Antibody replacements against the sulfur reduction protein DsrE

The antibody Fv covered a patch near the C-terminal end of this bacterial DsrE sequence, where a short helix runs through a loop into a strand. The patch offered hydrophobic side chains, exposed backbone and several acidic residues. All structures and binding effects described here were computed, and none was measured.

Target: MNVLFIISSDDGETIYNAMRLANVAVKKGDEVRVFMLGKGVLFERAGSEPFDVMGQINQFEGDFYV

Starting antibody: VH: EVQLVESGGGLVQPGGSLRLSCAASGFPSYLKRMSWVRQAPGKGPEWVANIGIIGGGKHYVDSVKGRFTISRDNAKNSLYLQMNSLRAEDTAVYYCARSYDSRRTLYYWGQGTLVTVSS VL: DIQMTQSPSSLSASVGDRVTVTCRASEFIDDDLNWYQQKPGKAPKVLIYAADKLESGVPSRFSGSGSGTDFTLTISSLQPEDFATYYCQQYDSTPLTFGQGTKLEIK

Folding the sequences together gives this model.
Amino acid sequence: MNVLFIISSDDGETIYNAMRLANVAVKKGDEVRVFMLGKGVLFERAGSEPFDVMGQINQFEGDFYV
Amino acid sequence: EVQLVESGGGLVQPGGSLRLSCAASGFPSYLKRMSWVRQAPGKGPEWVANIGIIGGGKHYVDSVKGRFTISRDNAKNSLYLQMNSLRAEDTAVYYCARSYDSRRTLYYWGQGTLVTVSS
Amino acid sequence: DIQMTQSPSSLSASVGDRVTVTCRASEFIDDDLNWYQQKPGKAPKVLIYAADKLESGVPSRFSGSGSGTDFTLTISSLQPEDFATYYCQQYDSTPLTFGQGTKLEIK
Repeated sequence: MNVLFIISSDDGETIYNAMRLANVAVKKGDEVRVFMLGKGVLFERAGSEPFDVMGQINQFEGDFYV
Repeated sequence: EVQLVESGGGLVQPGGSLRLSCAASGFPSYLKRMSWVRQAPGKGPEWVANIGIIGGGKHYVDSVKGRFTISRDNAKNSLYLQMNSLRAEDTAVYYCARSYDSRRTLYYWGQGTLVTVSS
Repeated sequence: DIQMTQSPSSLSASVGDRVTVTCRASEFIDDDLNWYQQKPGKAPKVLIYAADKLESGVPSRFSGSGSGTDFTLTISSLQPEDFATYYCQQYDSTPLTFGQGTKLEIK
């Protein structure tokens, strides 16, 4: 299945959970694309404990667009 | 046309250092995990390290931990391997590799660069 | 670490023969196995991914089978261009590991 995630939030919990779902979809064999748009381009500073945003992004094996 | 081009190989004495570079070109604008894979003469390939899409999530084979450092510069579409405390058993052709997806994690390969570690 | 053991380590066969290469993982790896072909002086090339899925552009005479720990690569009718070394590789866990290779020589 083809799955598109558009992330336009800089909220750490939101980005974390969206990427966690994206990673689950990849493991299930889906073709996953993630686009960081608007405030989503601020993802590098969005993480906060307990939400490891960068960890979820770095393990992602689909197509990641900034 | 997609390309991966390694450079920085050469002859070095044991205990020495080298920095390998890999230039990626012709790929779509999205990011993928990248790896270094080496192949000693007459041997099969050995995966060395990989790195996540934004520079974290690094993994190494045990034999190089503490000596090698993988890094990437996404603005330059480049991957690096800093090799310190080199040993004779590190002698190999070093390949840069890029994933296609979660099932083809070593899909695109460069031509390789030769590292020779000898006295 | 997951060890990948291939057999045979080398074999000779004639054009038109059916060739079978096996690969065994030291641990359960489900279907997280790829097969590569490598010709002298070249980087490895993916033939089969996810144990049994044929890569685009690879001739249909190549096929893969197996799951868990025991895997097979088959060439149904050997061609002269199939002279190469073949490797299996697991991607279930890091470190990613390859088999020692099977060198296929054409009689």

Heavy and light chains take the prefixes H: and L:, target residues take none, and numbering is sequential along each chain. At the outset, CDR-H2 lay against F43, M54, I57, N58, F60 and F64, CDR-H1 ran along E61 to Y65, and CDR-H3 approached E31 and E61. Each candidate was compared with the reference, the best design up to that point.

The first candidate carried H:G57T, at a CDR-H2 glycine that only grazed N58. The replacement was predicted to be harmful. The complex could not be modelled reliably, perhaps because this glycine-rich turn had little room for a branched side chain.

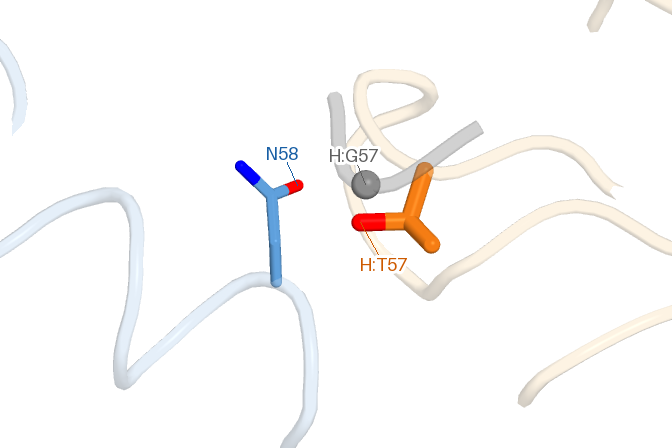
H:G57T near N58, with the old residue in gray, the new in orange and the target in blue. Only one of the repeated predictions is pictured each time, with dashes for its possible hydrogen bonds; the description keeps to bonds found in a majority of the models.

H:Y30T and H:G56K came together. The tyrosine had rested on D63 and Y65, and the glycine's backbone had hydrogen-bonded to N58. This was a poorer predicted binder, with no trustworthy placement. Either the lost ring or a disturbed turn could have been responsible.

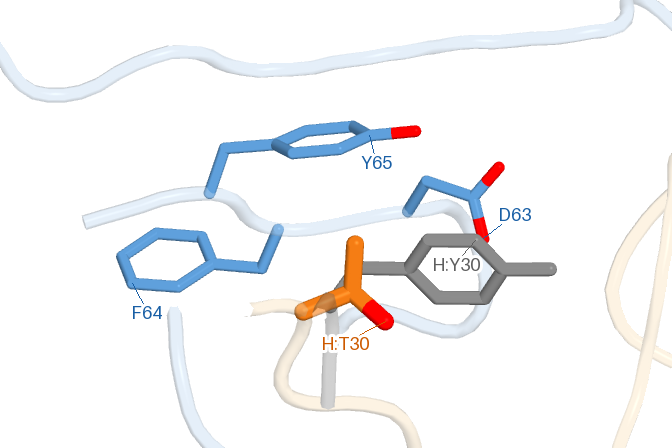
H:Y30T beside D63, F64 and Y65.

H:G52Q added a side chain to another glycine that brushed N58. It was predicted to diminish binding. The binding geometry became uncertain, possibly because glutamine crowded the approach to the helix.

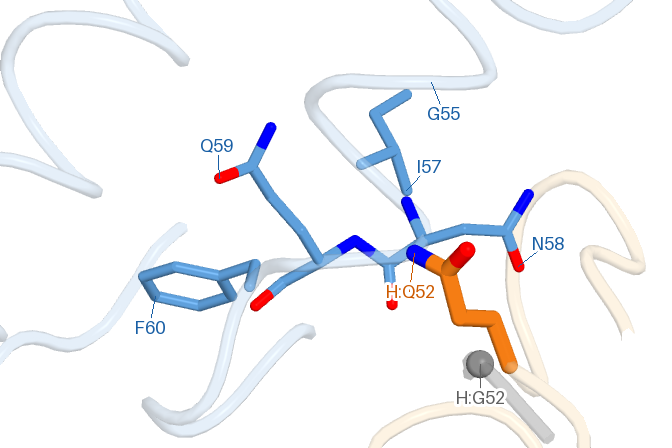
H:G52Q near I57, N58 and Q59, with the variant laid onto the earlier pose.

H:Y30W enlarged the ring lying on D63 and Y65, while H:G52I replaced the same glycine beside N58. The pair was predicted to be damaging. No dependable complex emerged, and the candidate could not separate the two effects.

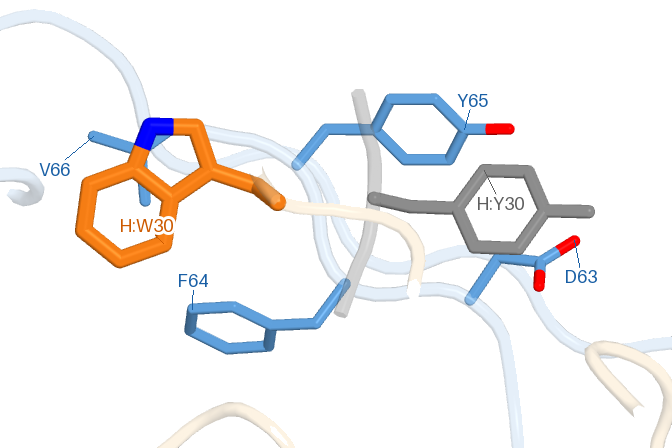
H:Y30W alongside D63 to V66.

In CDR-H3, H:D101G removed a carboxylate that sat close to the like charge of E31. This was predicted to boost binding, and the candidate became the reference. The glycine made only glancing contact with E31, E61, G62 and D63, so the gain probably came from relieving repulsion. In the new reference, H:R103 formed a salt bridge with E31.

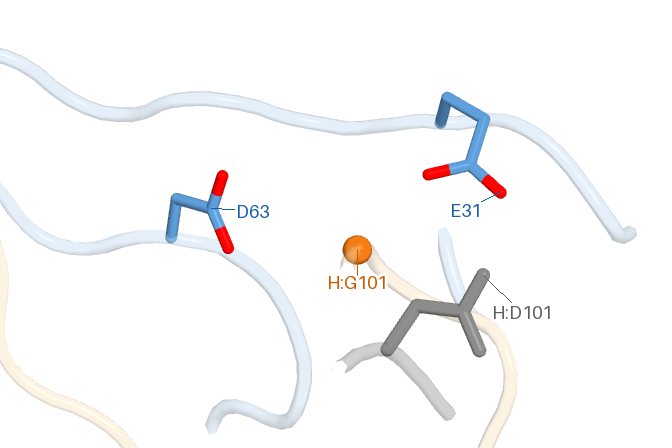
H:D101G near E31 and D63, with the old binder laid onto the new pose.

H:Y30R exchanged the ring on D63 and Y65 for a positive charge, and H:G52Q again altered the glycine by N58. The result was a much poorer predicted binder whose position was unresolved. Glutamine had already scored against the design alone, so arginine's share was unclear.

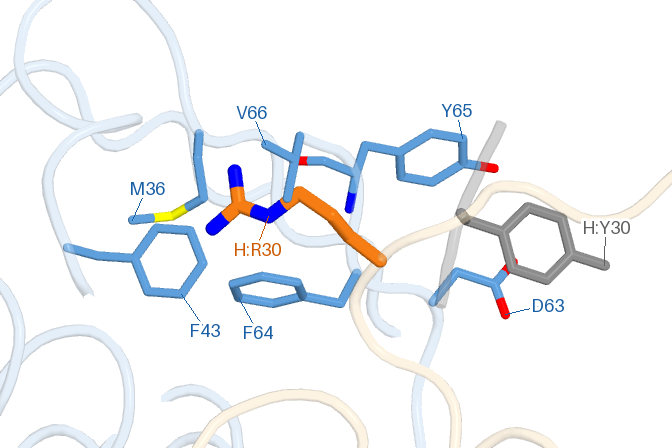
H:Y30R near D63, F64 and Y65, with the variant laid onto the earlier pose.

The next candidate combined H:K32L and H:R103F. The lysine had paired with D63 and hydrogen-bonded to the backbone of E61 and G62, and the arginine had paired with E31. Together the replacements were predicted to be very harmful. The model found no convincing arrangement, plausibly because hydrophobic side chains left those acids without partners.

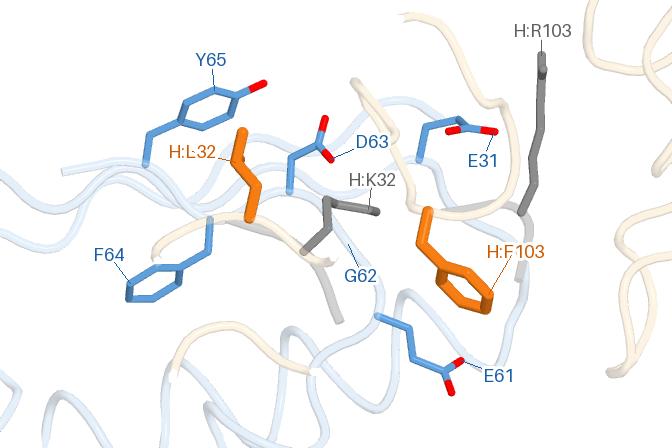
H:K32L and H:R103F with E31, E61, G62 and D63.

H:G52K put lysine at the glycine that skimmed N58. It was predicted to diminish binding sharply, and the pose was unreliable. As with glutamine, a long side chain seemed hard to accommodate here.

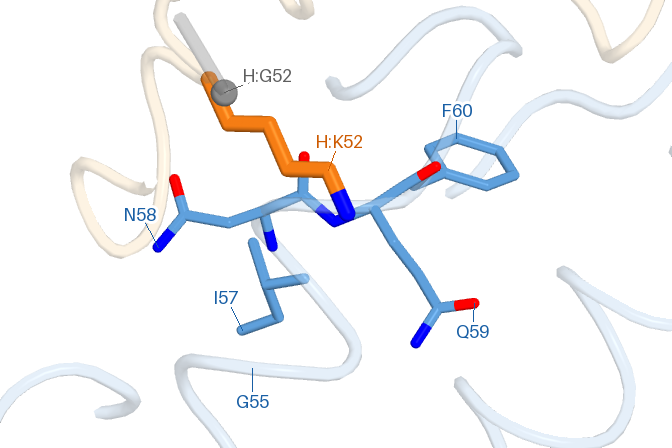
H:G52K near I57, N58 and Q59, with the variant laid onto the earlier pose.

H:R33E reversed the charge of an arginine that hydrogen-bonded to the N58 backbone and formed a salt bridge with E61. This was predicted to be severely damaging. No credible complex remained to inspect, but glutamate could not donate that hydrogen bond and would probably repel E61.

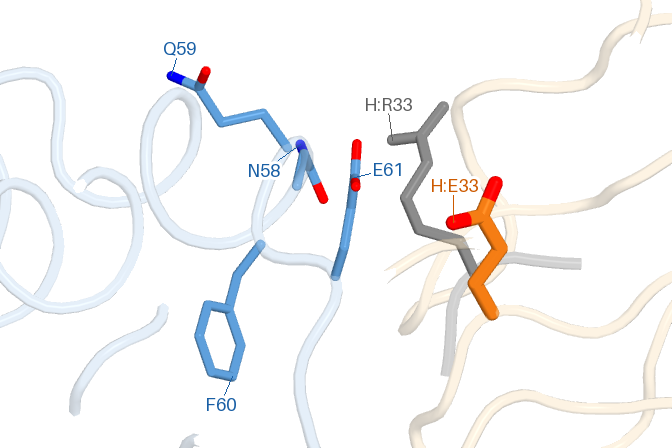
H:R33E beside N58 and E61.

H:I53L and H:G55S changed two residues whose backbones hydrogen-bonded to N58, the isoleucine also lying against I57 and F64. The candidate was a far poorer predicted binder and could not be placed with confidence. Both replacements were chemically modest, which suggested that the turn depended on its exact shape.

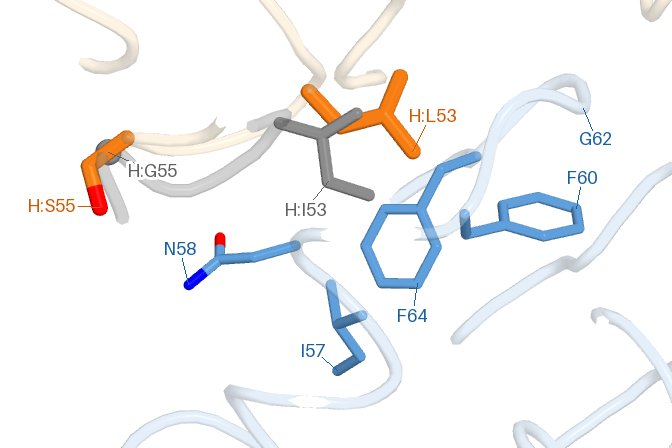
H:I53L and H:G55S with I57, N58 and F64.

H:G57W returned to the glycine at the edge of N58. The replacement was predicted to be strongly harmful, leaving the binding mode undefined. With threonine also disfavored, the position seemed to need glycine's small size or backbone freedom.

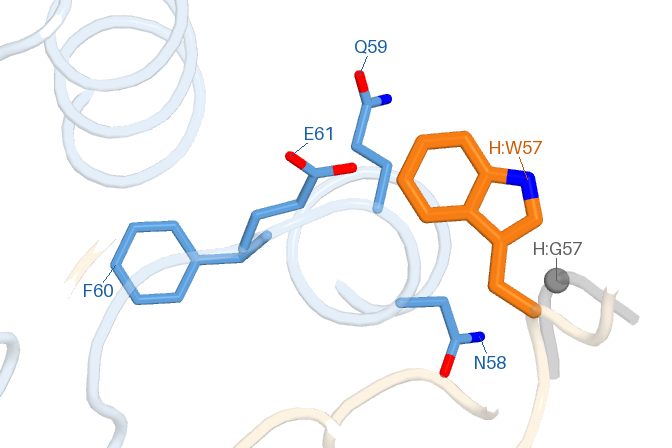
H:G57W near N58 to E61.

H:P28E replaced a proline with no persistent target contact, and H:I54F replaced an isoleucine nestled against F43, M54, I57 and N58. The pair was predicted to be advantageous, and both entered the reference. The phenylalanine kept the backbone hydrogen bond to N58 and lay against F43, M54, I57 and now F64, while the glutamate stayed clear of the target. Fuller coverage of the hydrophobic patch was the likely explanation, although neither replacement was tested alone.

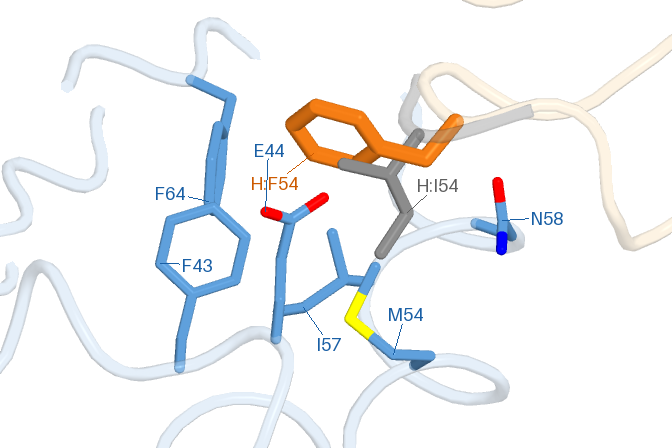
H:I54F among F43, M54, I57 and F64.

H:R33N shortened the residue that reached E61 and the N58 backbone, and H:I53Y enlarged the one against I57 and F64. This combination was predicted to diminish binding greatly. No well-defined complex resulted. Asparagine may have lacked arginine's reach and charge, or tyrosine may have been too bulky.

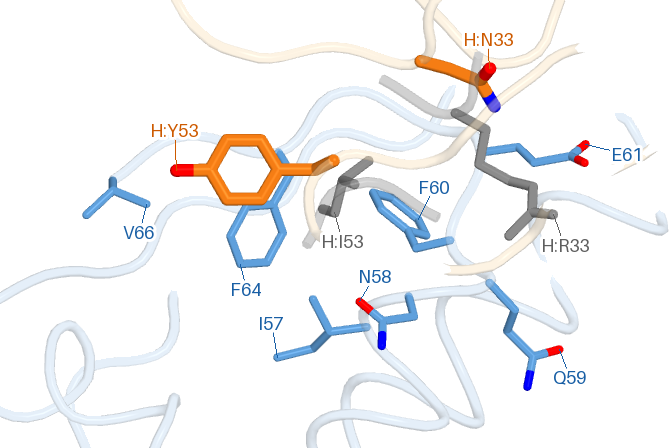
H:R33N and H:I53Y with I57, N58, E61 and F64.

H:I53P replaced that same isoleucine, with its I57 and F64 contacts and backbone bond to N58, while H:Y100K changed a tyrosine without steady target contact. This was a better predicted binder, and both replacements were carried forward. Proline, lacking an amide hydrogen, gave up the bond but sat against I57 and N58. H:R33 gained contact with F60, H:K32 lost its hydrogen bond to G62, and the new lysine did not engage the target. Proline may have stiffened the turn, or lysine may have complemented the acidic surface from a distance.

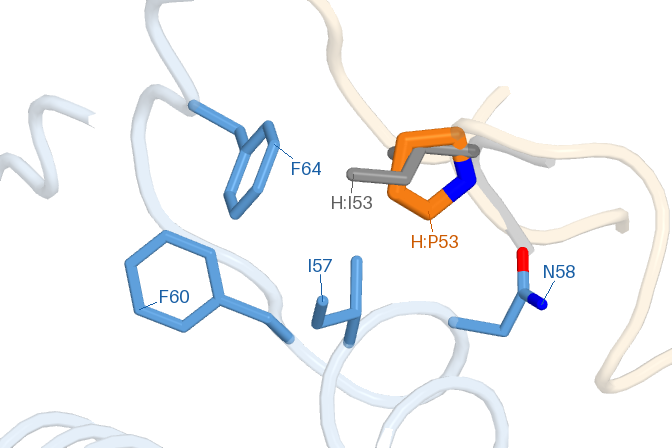
H:I53P with I57, N58, F60 and F64.

H:K58I altered a CDR-H2 lysine that had no lasting contact with the target. It was predicted to be harmless but no improvement, so the reference stood. Isoleucine made no regular contact either, consistent with a position outside the interface.

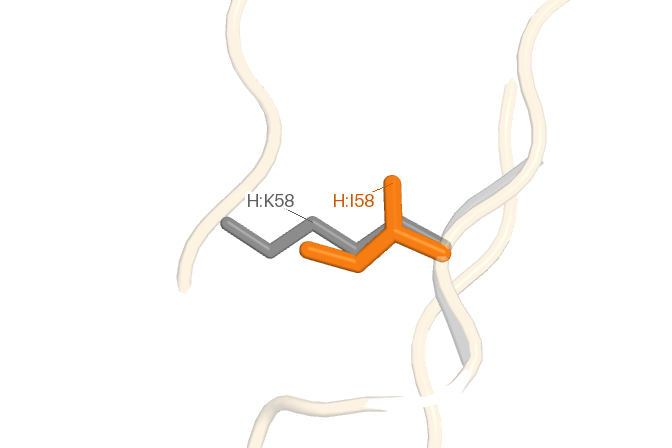
H:K58I, with no target residue close enough to draw.

H:Y30W was then tried alone, replacing the tyrosine on D63 and Y65. It was predicted to be helpful and joined the reference. The tryptophan itself held no steady contact, but its neighbours changed theirs. H:E28 hydrogen-bonded to Y65, and H:S29 leaned on Y65 and bonded to the F64 backbone. H:L31 lost its backbone bond to F64, and H:K32 lay less closely against D63. The gain therefore seemed to come from a rearranged CDR-H1. It also cast suspicion on H:G52I in the earlier pairing, although the background had since changed.

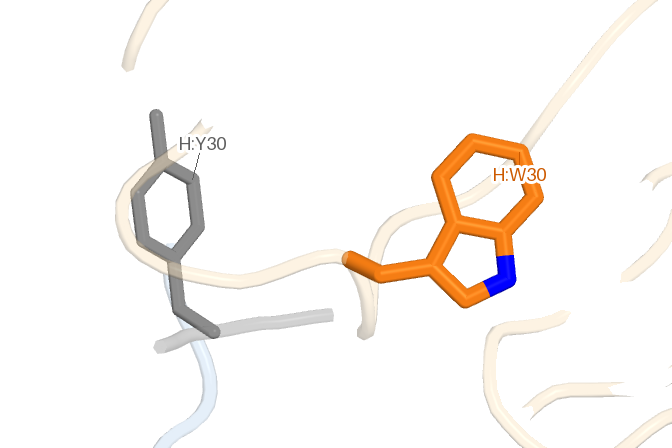
H:Y30W with the old binder laid onto the new pose and no target residue near enough to draw.

That candidate was the best overall, a far better predicted binder than the start, with a confidently modelled interface. It carried H:P28E, H:Y30W, H:I53P, H:I54F, H:Y100K and H:D101G.

Final antibody: VH: EVQLVESGGGLVQPGGSLRLSCAASGFESWLKRMSWVRQAPGKGPEWVANIGPFGGGKHYVDSVKGRFTISRDNAKNSLYLQMNSLRAEDTAVYYCARSKGSRRTLYYWGQGTLVTVSS VL: DIQMTQSPSSLSASVGDRVTVTCRASEFIDDDLNWYQQKPGKAPKVLIYAADKLESGVPSRFSGSGSGTDFTLTISSLQPEDFATYYCQQYDSTPLTFGQGTKLEIK

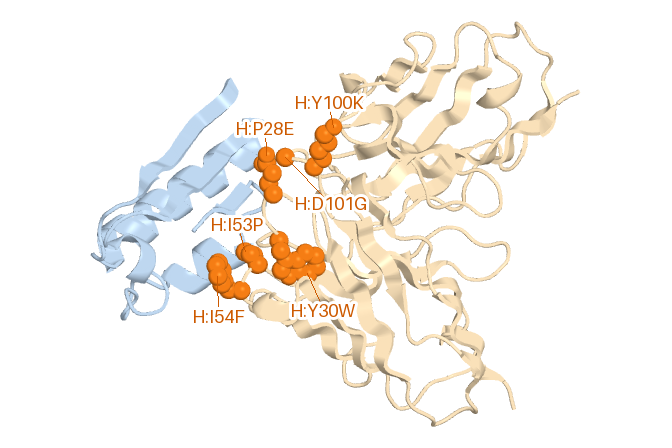
The whole final complex, with the target in pale blue, the binder in pale orange and the changed side chains as orange spheres.

Against this surface, the predictions favored a compact CDR-H2 turn around N58, with glycines at H:52 and H:55 to H:57, proline at H:53, and an aromatic H:F54 covering F43, M54, I57 and F64. The acidic stretch suited long basic side chains, with H:K32 at D63 and H:R33 and H:R104 at E61. Polar H:E28 and H:S29 held the strand at F64 and Y65, H:L31 lay on F64, and the small H:S102 fitted against V26, E31 and V32. The predictions disfavored acids facing E31 or E61, hydrophobic replacements for the salt-bridging residues, and added bulk at the CDR-H2 glycines.